# Mutating a minibinder against a C2H2-type domain protein

The target was a C2H2-type domain-containing protein from Debaryomycetaceae, possibly just one domain of it.

Target sequence: MKRLRDDSEPQSLEPTGPTIPPIAGAPIQCPDCLAHFTDYASFELHVYNHNFTCHECNKSFPSKAFLNLHIDENHNPFLKIKQERGEKIFKCFLYSQDGCTKVCSSPKKRRLHMIDKHGYPKTFHFEVVNRGMK

Starting binder sequence: SEFLERMARLYLNLMLFFIELQAQYYHELHKLKKAKNKDQEKIRETEEKIRRAIERYEEYRRLRREAKRRIRALQ

The two are predicted to dock like this:
Amino acid sequence: MKRLRDDSEPQSLEPTGPTIPPIAGAPIQCPDCLAHFTDYASFELHVYNHNFTCHECNKSFPSKAFLNLHIDENHNPFLKIKQERGEKIFKCFLYSQDGCTKVCSSPKKRRLHMIDKHGYPKTFHFEVVNRGMK
Amino acid sequence: SEFLERMARLYLNLMLFFIELQAQYYHELHKLKKAKNKDQEKIRETEEKIRRAIERYEEYRRLRREAKRRIRALQ
């Protein structure tokens, strides 16, 4: 597996099993740390080292921003109290970005806000914030 | 097997990564389409990035389901 054996790289995830097919097309950039990759093996090693896991429930999330939303909504007792008082606690995925400060009363209303105000498709994986990946 | 479980975890992390890329590209696409002077080349490039991100997500979803099926077969 020559493409998976870069002499300048640390030990790879290259066991004697199947190989991961390369991504065709443009260079890959990590959205979290701005690192760039031109081969899939280096990218996969980098992704493996990005750990967006909730230590309370061991679920995994797409980014630190999504992880923080999950923790606030499911593991923050102060926000739970606010919710029980009728306060809105479900922040827009883009809170404090591009001037949006919307906080919704439910995940369903946040989904509608993301579709209506930020152009997310109806098929986006909105449930990932609370349930991680199934 | 430990190998299959590590691969399933890697595929999960890749699925999550491509969900994040989709979110960022949909946000960028929305901004581009709302602009007064639309940059049609950038819109097309962003739409292609979305298609590729969805394709990669589905690829890793299939691989993860296969790895989990093999783990269950060993139990």

All structures and binding outcomes here were predicted computationally, and none was measured in an experiment.

1. The starting binder, as the first template, received leucine 16 to methionine and tyrosine 26 to histidine. In its first helix, Leu16 had rested on target Ser60, Phe61, Pro62 and Met133, and Tyr26 on target Pro121. The mutant was a much poorer predicted binder. The binder shifted, Met16 lost target Ser60, and His26 moved to target Tyr120. Either change could have disturbed the fit.

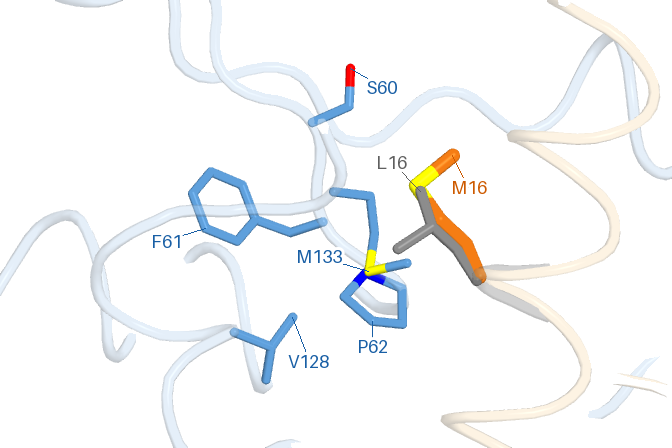
Leucine 16 to methionine near target Ser60, Phe61, Pro62 and Met133, with the old side chain gray, the new one orange and target residues blue. The close-ups each come from a single predicted structure, whose polar contacts are dashed; only those that persist from model to model count as bonds in the text.

2. Phenylalanine 17 to tyrosine was paired with arginine 52 to phenylalanine. Phe17 had touched target Ile28, Cys30, Pro31 and Phe43, while Arg52, in the second helix, had no stable partner. The calculation favored this mutant, which became the template. In an adjusted pose, Tyr17 hydrogen-bonded to the backbone of target Gln29, and Phe52 lay along the target's proline-rich loop from Pro18 to Pro22. The added hydroxyl, the ring's nonpolar packing, or both may have helped.

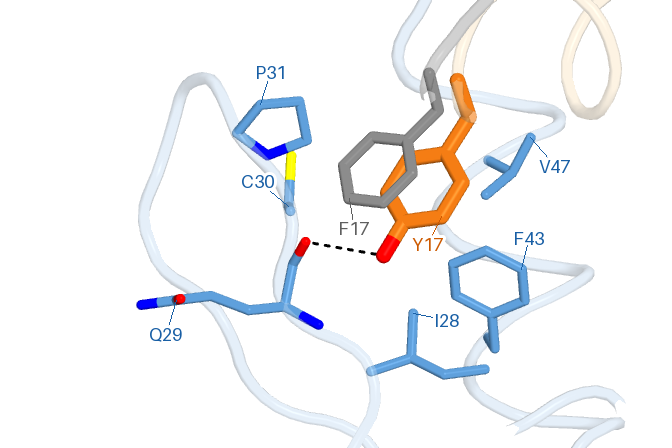
Phenylalanine 17 to tyrosine beside target Gln29, Pro31 and Phe43.

3. Next came tyrosine 26 to asparagine and lysine 49 to asparagine. Tyr26 had covered target Pro121 and Phe124, and Lys49 had reached target Ile23. The pair was computed to be strongly unfavorable. The binder moved, Asn26 met only target Tyr120, and Asn49 lost contact. Both mutants replacing Tyr26 had lost target Pro121, suggesting that a large ring mattered there, although neither isolated the change.

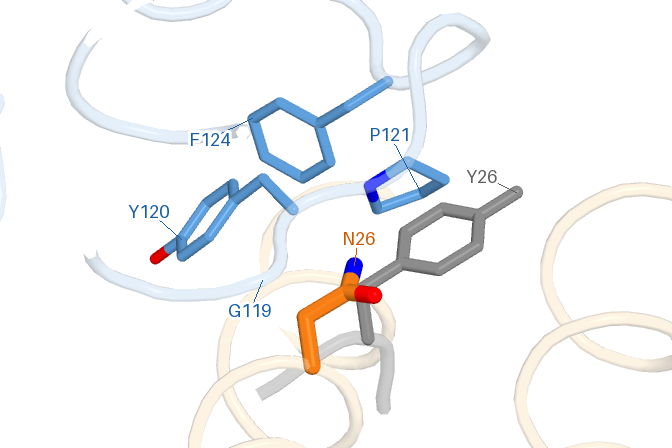
Tyrosine 26 to asparagine near target Tyr120, Pro121 and Phe124.

4. This mutant combined arginine 9 to leucine with glutamate 66 to glutamine, at positions touching target Tyr48 and Leu13, respectively. It was disfavored by the calculation. Leu9 still met target Tyr48, but Gln66 lost its partner, and hydrogen bonds to the backbone of target Leu13, Thr16 and Val47 disappeared. The cost may have come through the altered pose.

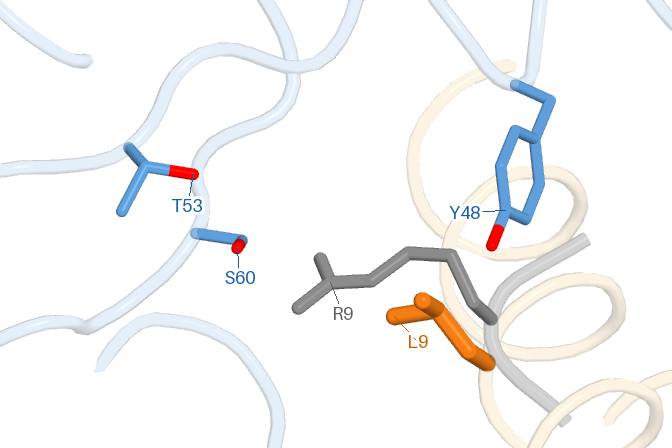
Arginine 9 to leucine beside target Tyr48.

5. Leucine 14 to lysine accompanied glutamine 22 to aspartate. Leu14 had packed against target Phe43 and Val47, whereas Gln22 had only grazed target Phe124 and His125. Predicted binding was far poorer. Neither new residue held a contact, and the displaced binder lost Tyr17's hydrogen bond. Putting a charge against a nonpolar patch was a plausible cause, though Asp22 may have contributed.

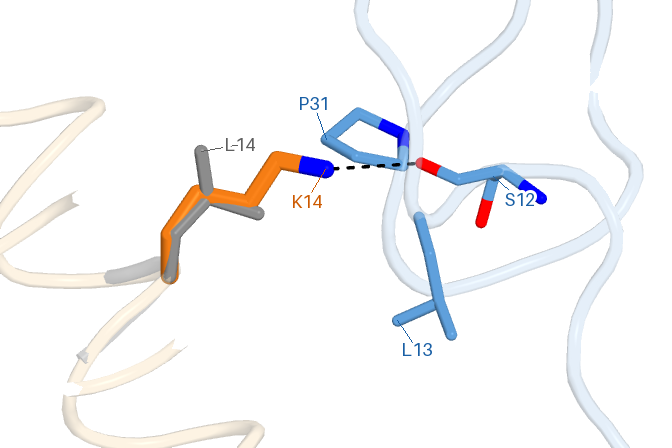
Leucine 14 to lysine, with the old binder overlaid on the new pose, near target Ser12, Leu13 and Pro31.

6. The changes were phenylalanine 3 to isoleucine and leucine 10 to tyrosine. Phe3 had brushed target Leu13, and Leu10 had leaned on target Glu44. The result was a poorer predicted binder. Tyr10 added a hydrogen bond to target Glu44, but Ile3 made no lasting contact, and backbone bonds to target Leu13 and Val47 were lost. The bulkier ring may have pushed the helix out of place.

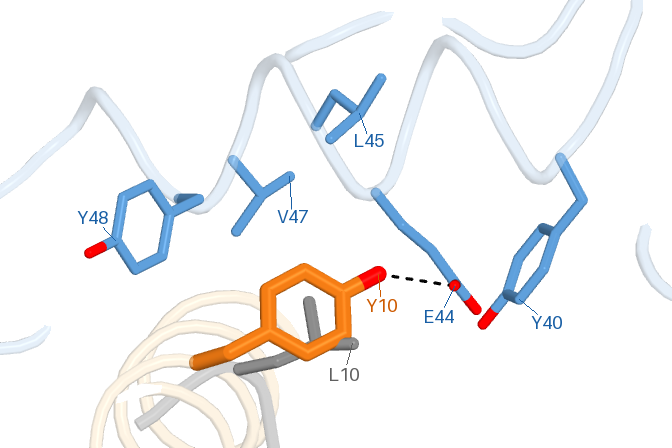
Leucine 10 to tyrosine near target Glu44, Val47 and Tyr48.

7. Glutamate 20 to glutamine was combined with alanine 23 to phenylalanine. Glu20 had touched target Pro31 and Pro62 and hydrogen-bonded to target Ser63; Ala23 had touched target Tyr120 and Phe124. This was computed to be favorable, and the mutant became the template. Gln20 kept its neighbors without the hydrogen bond. Phe23 reached further, to target Phe66, Phe93 and Leu94, and its backbone bonded to target Tyr120. Filling this largely aromatic pocket was the likelier explanation, though the changes were not separated.

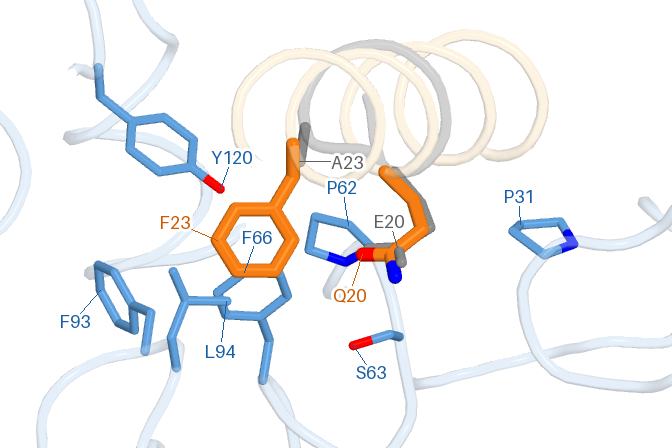
Alanine 23 to phenylalanine and glutamate 20 to glutamine among target Pro62, Ser63, Phe66, Phe93, Leu94 and Tyr120.

8. Arginine 9 to lysine and leucine 12 to phenylalanine altered residues touching target Tyr48 and Met133, respectively. The calculation was indifferent, so the template stayed. Lys9 kept its contact and charge, and Phe12 spread to target Ser60 and Lys134. Touching more surface did not by itself improve the prediction.

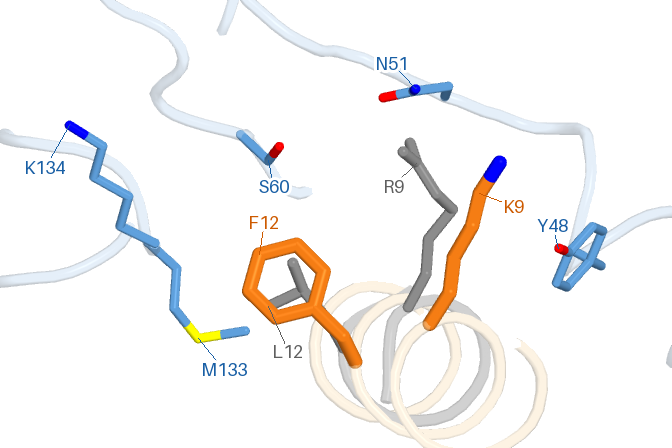
Leucine 12 to phenylalanine and arginine 9 to lysine near target Tyr48, Ser60, Met133 and Lys134.

9. Tyrosine 17 to arginine came with arginine 64 to glutamine. The old residues had hydrogen-bonded to the backbone of target Gln29 and Lys134, respectively. The mutant was a comparable predicted binder and was not kept. Arg17 formed a salt bridge with target Asp32 and bonded to the backbone of target His50, Phe61 and Pro62, while Gln64 lost contact. Gains and losses may have cancelled.

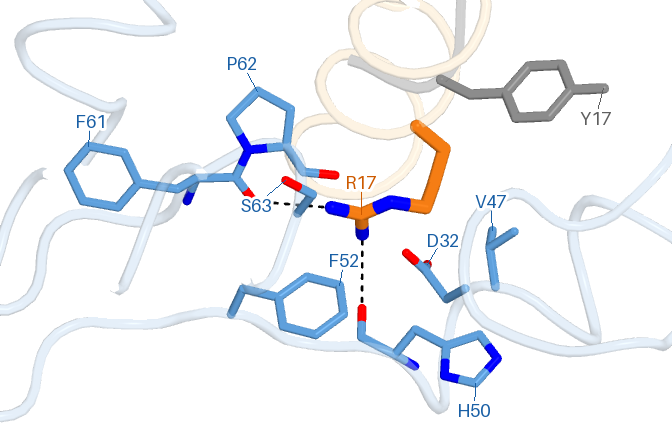
Tyrosine 17 to arginine near target Asp32, His50, Phe61 and Pro62.

10. The next pair was histidine 30 to leucine and arginine 70 to tyrosine. His30 had bonded to the backbone of target Lys117 and touched target His118 and Gly119; Arg70 had bonded to the backbone of target Ser12. The pair was computed to be neutral, leaving the template in place. Leu30 retained only target His118, and Tyr70 had no partner, so both bonds appeared dispensable.

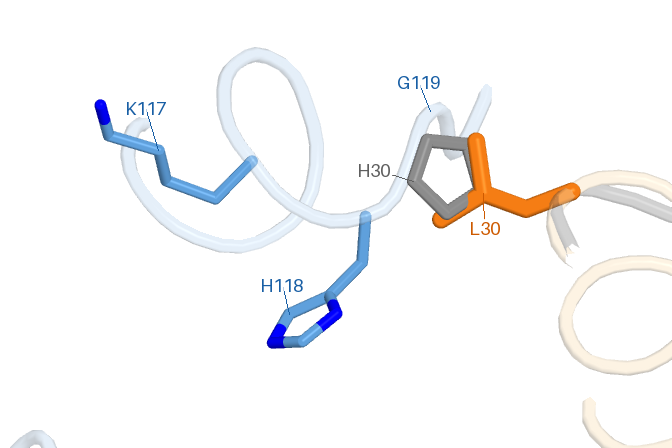
Histidine 30 to leucine beside target Lys117, His118 and Gly119.

11. Tyrosine 17 to lysine was joined by histidine 27 to arginine. Tyr17 had packed on target Pro31 and Phe43, while His27 had touched target Leu94 and bonded to target Asp98. Predicted binding was little changed, and the template stood. Lys17 and Arg27 formed salt bridges with target Asp32 and Asp98, respectively. The cost of stripping water from these charges may have offset their attraction.

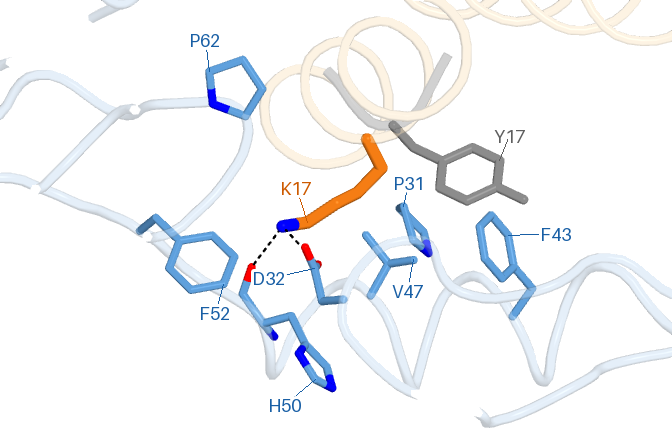
Tyrosine 17 to lysine near target Pro31, Asp32, Phe43 and His50.

12. This mutant carried leucine 10 to glutamine and glutamate 59 to glutamine. Leu10 had contacted target Glu44 and Tyr48, and Glu59 had no regular partner. It was neither favored nor disfavored, and was set aside. Gln10 only skimmed target Glu44, and Gln59 stayed free. Position 10 seemed to tolerate polarity more readily than the bulk tried in mutant 6.

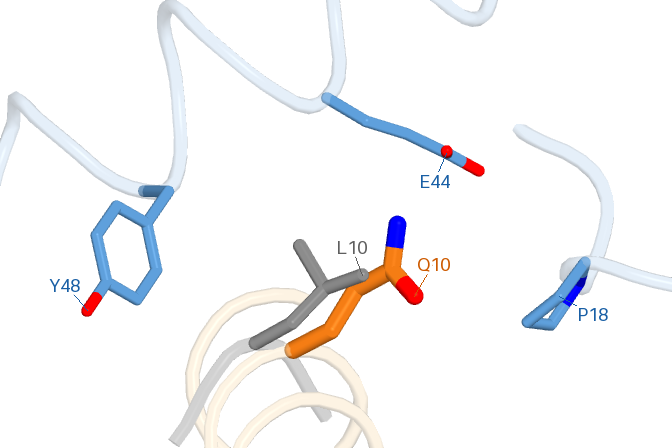
Leucine 10 to glutamine near target Glu44 and Tyr48.

13. Phenylalanine 3 to tyrosine and phenylalanine 23 to tyrosine each added a hydroxyl. Phe3 had been free of the target, whereas Phe23 occupied its aromatic pocket. The mutant tied with the template in the calculation and was dropped. Tyr3 grazed target Glu14 and Pro15. Tyr23 preserved the pocket contacts and bonded to the backbone of target Phe93, suggesting that either ring suited the site.

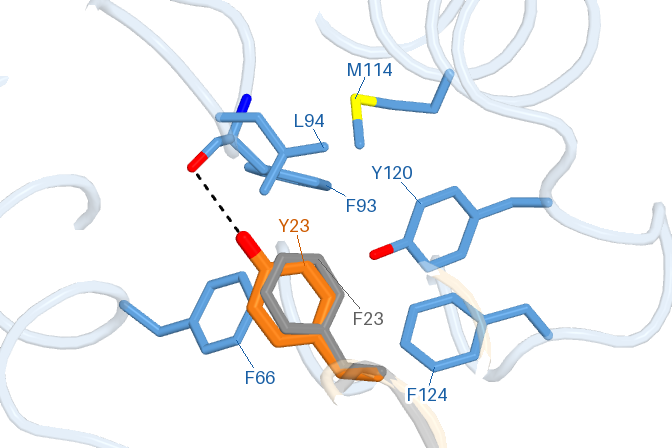
Phenylalanine 23 to tyrosine among target Phe66, Phe93, Leu94, Tyr120 and Phe124.

14. The second helix received tyrosine 60 to isoleucine and leucine 63 to methionine. Tyr60 had hydrogen-bonded to target Tyr40, and Leu63 had lacked a partner. The computed effect was negligible, so the template remained. Ile60 packed against target Ile20, and Met63 brushed target Pro21. Nonpolar contact may have substituted for the lost bond.

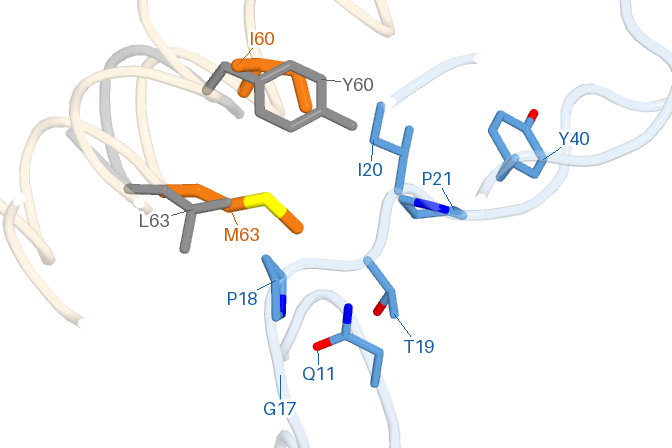
Tyrosine 60 to isoleucine and leucine 63 to methionine near target Ile20, Pro21 and Tyr40.

15. Phenylalanine 18 to isoleucine was paired with phenylalanine 23 to arginine. Phe18 had made no persistent contact, while Phe23 sat among the target's pocket rings and Leu94. The calculation strongly disfavored the mutant. It could not be placed reliably, so its contacts were unknown. Burying a charge in that nonpolar pocket was the likely problem, although Ile18 could also have affected the binder's fold.

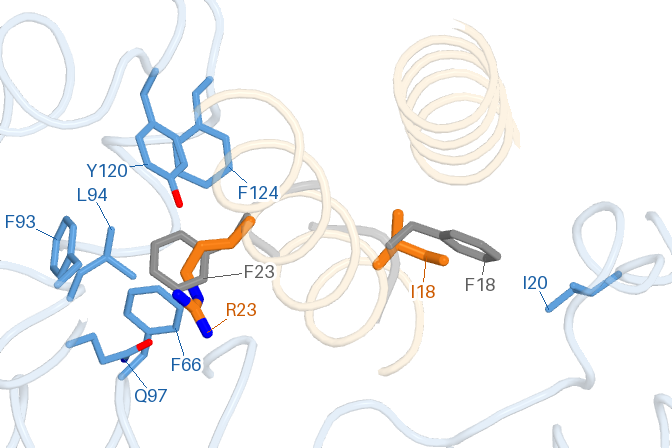
Phenylalanine 23 to arginine and phenylalanine 18 to isoleucine, overlaid on the template's pose, near target Ile20, Phe66, Phe93 and Phe124.

16. Lysine 31 to arginine accompanied glutamate 59 to tyrosine. Lys31 had lightly touched target Asp98, and Glu59 had been unengaged. An equivalent predicted binder resulted, and the template was retained. Despite a shifted pose, Arg31 stayed marginal and Tyr59 found no partner, which probably explained the lack of effect.

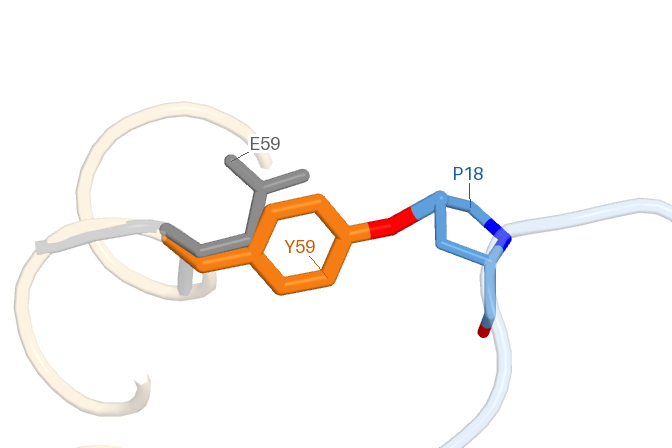
Glutamate 59 to tyrosine near target Pro18.

17. Here the changes were histidine 27 to leucine and lysine 31 to histidine. His27 had bonded to target Asp98, which Lys31 only grazed. They were computed to be neutral and were not carried forward. Leu27 still touched target Leu94, while His31 took over the bond to target Asp98, perhaps compensating from one helical turn away.

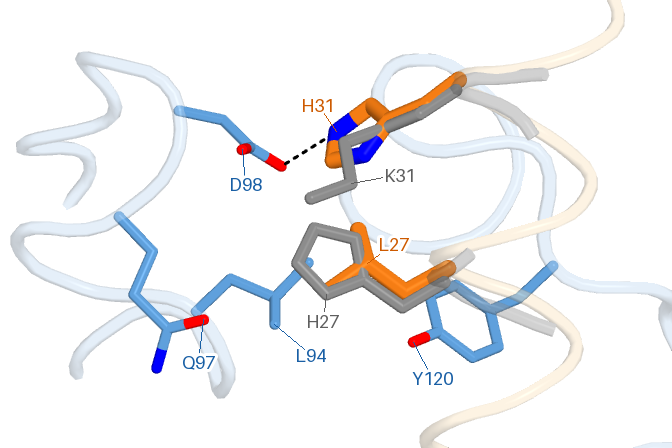
Histidine 27 to leucine and lysine 31 to histidine near target Leu94 and Asp98.

18. Leucine 21 to tyrosine came with lysine 49 to arginine. Leu21 had skimmed target Pro31, and Lys49 had rested on target Ile23. The calculation showed no clear preference, and the template held. Neither new residue kept a contact. That Lys49's contact seemed expendable pointed further toward Tyr26 as the important loss in mutant 3.

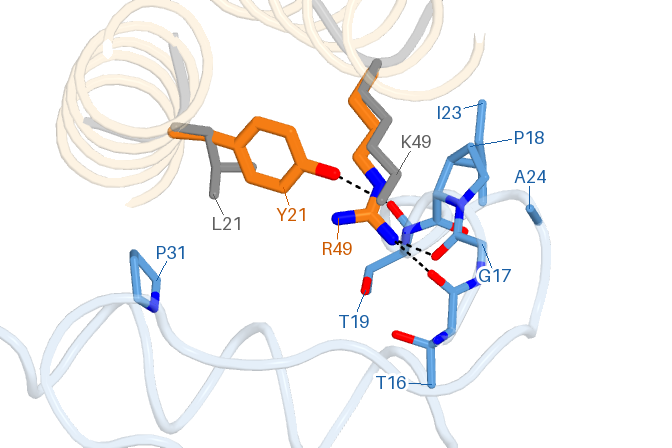
Lysine 49 to arginine and leucine 21 to tyrosine near target Ile23 and Pro31.

19. Leucine 14 to methionine was combined with histidine 30 to serine. Leu14 had lain on target Phe43 and Val47, and His30 against target Lys117 to Gly119. Predicted binding was about equal, and the mutant was not adopted. Met14 kept both partners and added target Tyr40, while Ser30 bonded to the backbone of target His118. Unlike lysine, methionine preserved the nonpolar character this patch seemed to need.

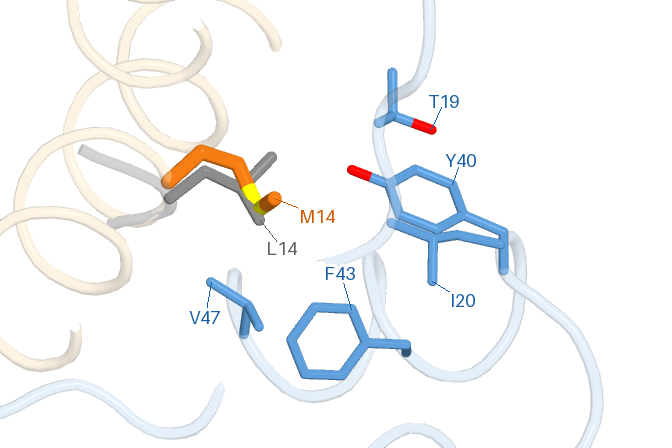
Leucine 14 to methionine against target Tyr40, Phe43 and Val47.

The best design was mutant 7, a far better predicted binder than the start, with a confidently modelled interface. It carried phenylalanine 17 to tyrosine, glutamate 20 to glutamine, alanine 23 to phenylalanine and arginine 52 to phenylalanine.

Final binder sequence: SEFLERMARLYLNLMLYFIQLQFQYYHELHKLKKAKNKDQEKIRETEEKIRFAIERYEEYRRLRREAKRRIRALQ

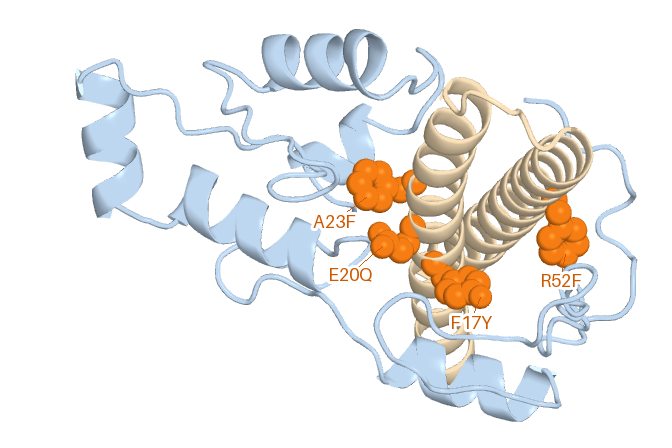
The final complex, with the target pale blue, the binder pale orange and side chains differing from the start as orange spheres.

Although every change was tested in a pair, the predictions favored a consistent nonpolar strip along the binder's first helix. This meant phenylalanine or tyrosine at 23 in the pocket of target Phe66, Phe93, Leu94, Tyr120 and Phe124, tyrosine at 26 over target Pro121, and leucine or methionine at 14 against target Phe43 and Val47. Leu16 was best left on target Phe61 and Pro62, and the second helix's Phe52 suited the loop around target Pro21. Binder position 17 accepted tyrosine or a long positive side chain reaching target Asp32, while 27, 30 and 31 were permissive.

The predictions argued against positive charge at binder positions 14 and 23, smaller polar residues at 26 and, less certainly, tyrosine at 10 or leucine at 9. Extra salt bridges and peripheral hydrogen bonds brought no clear computed gain.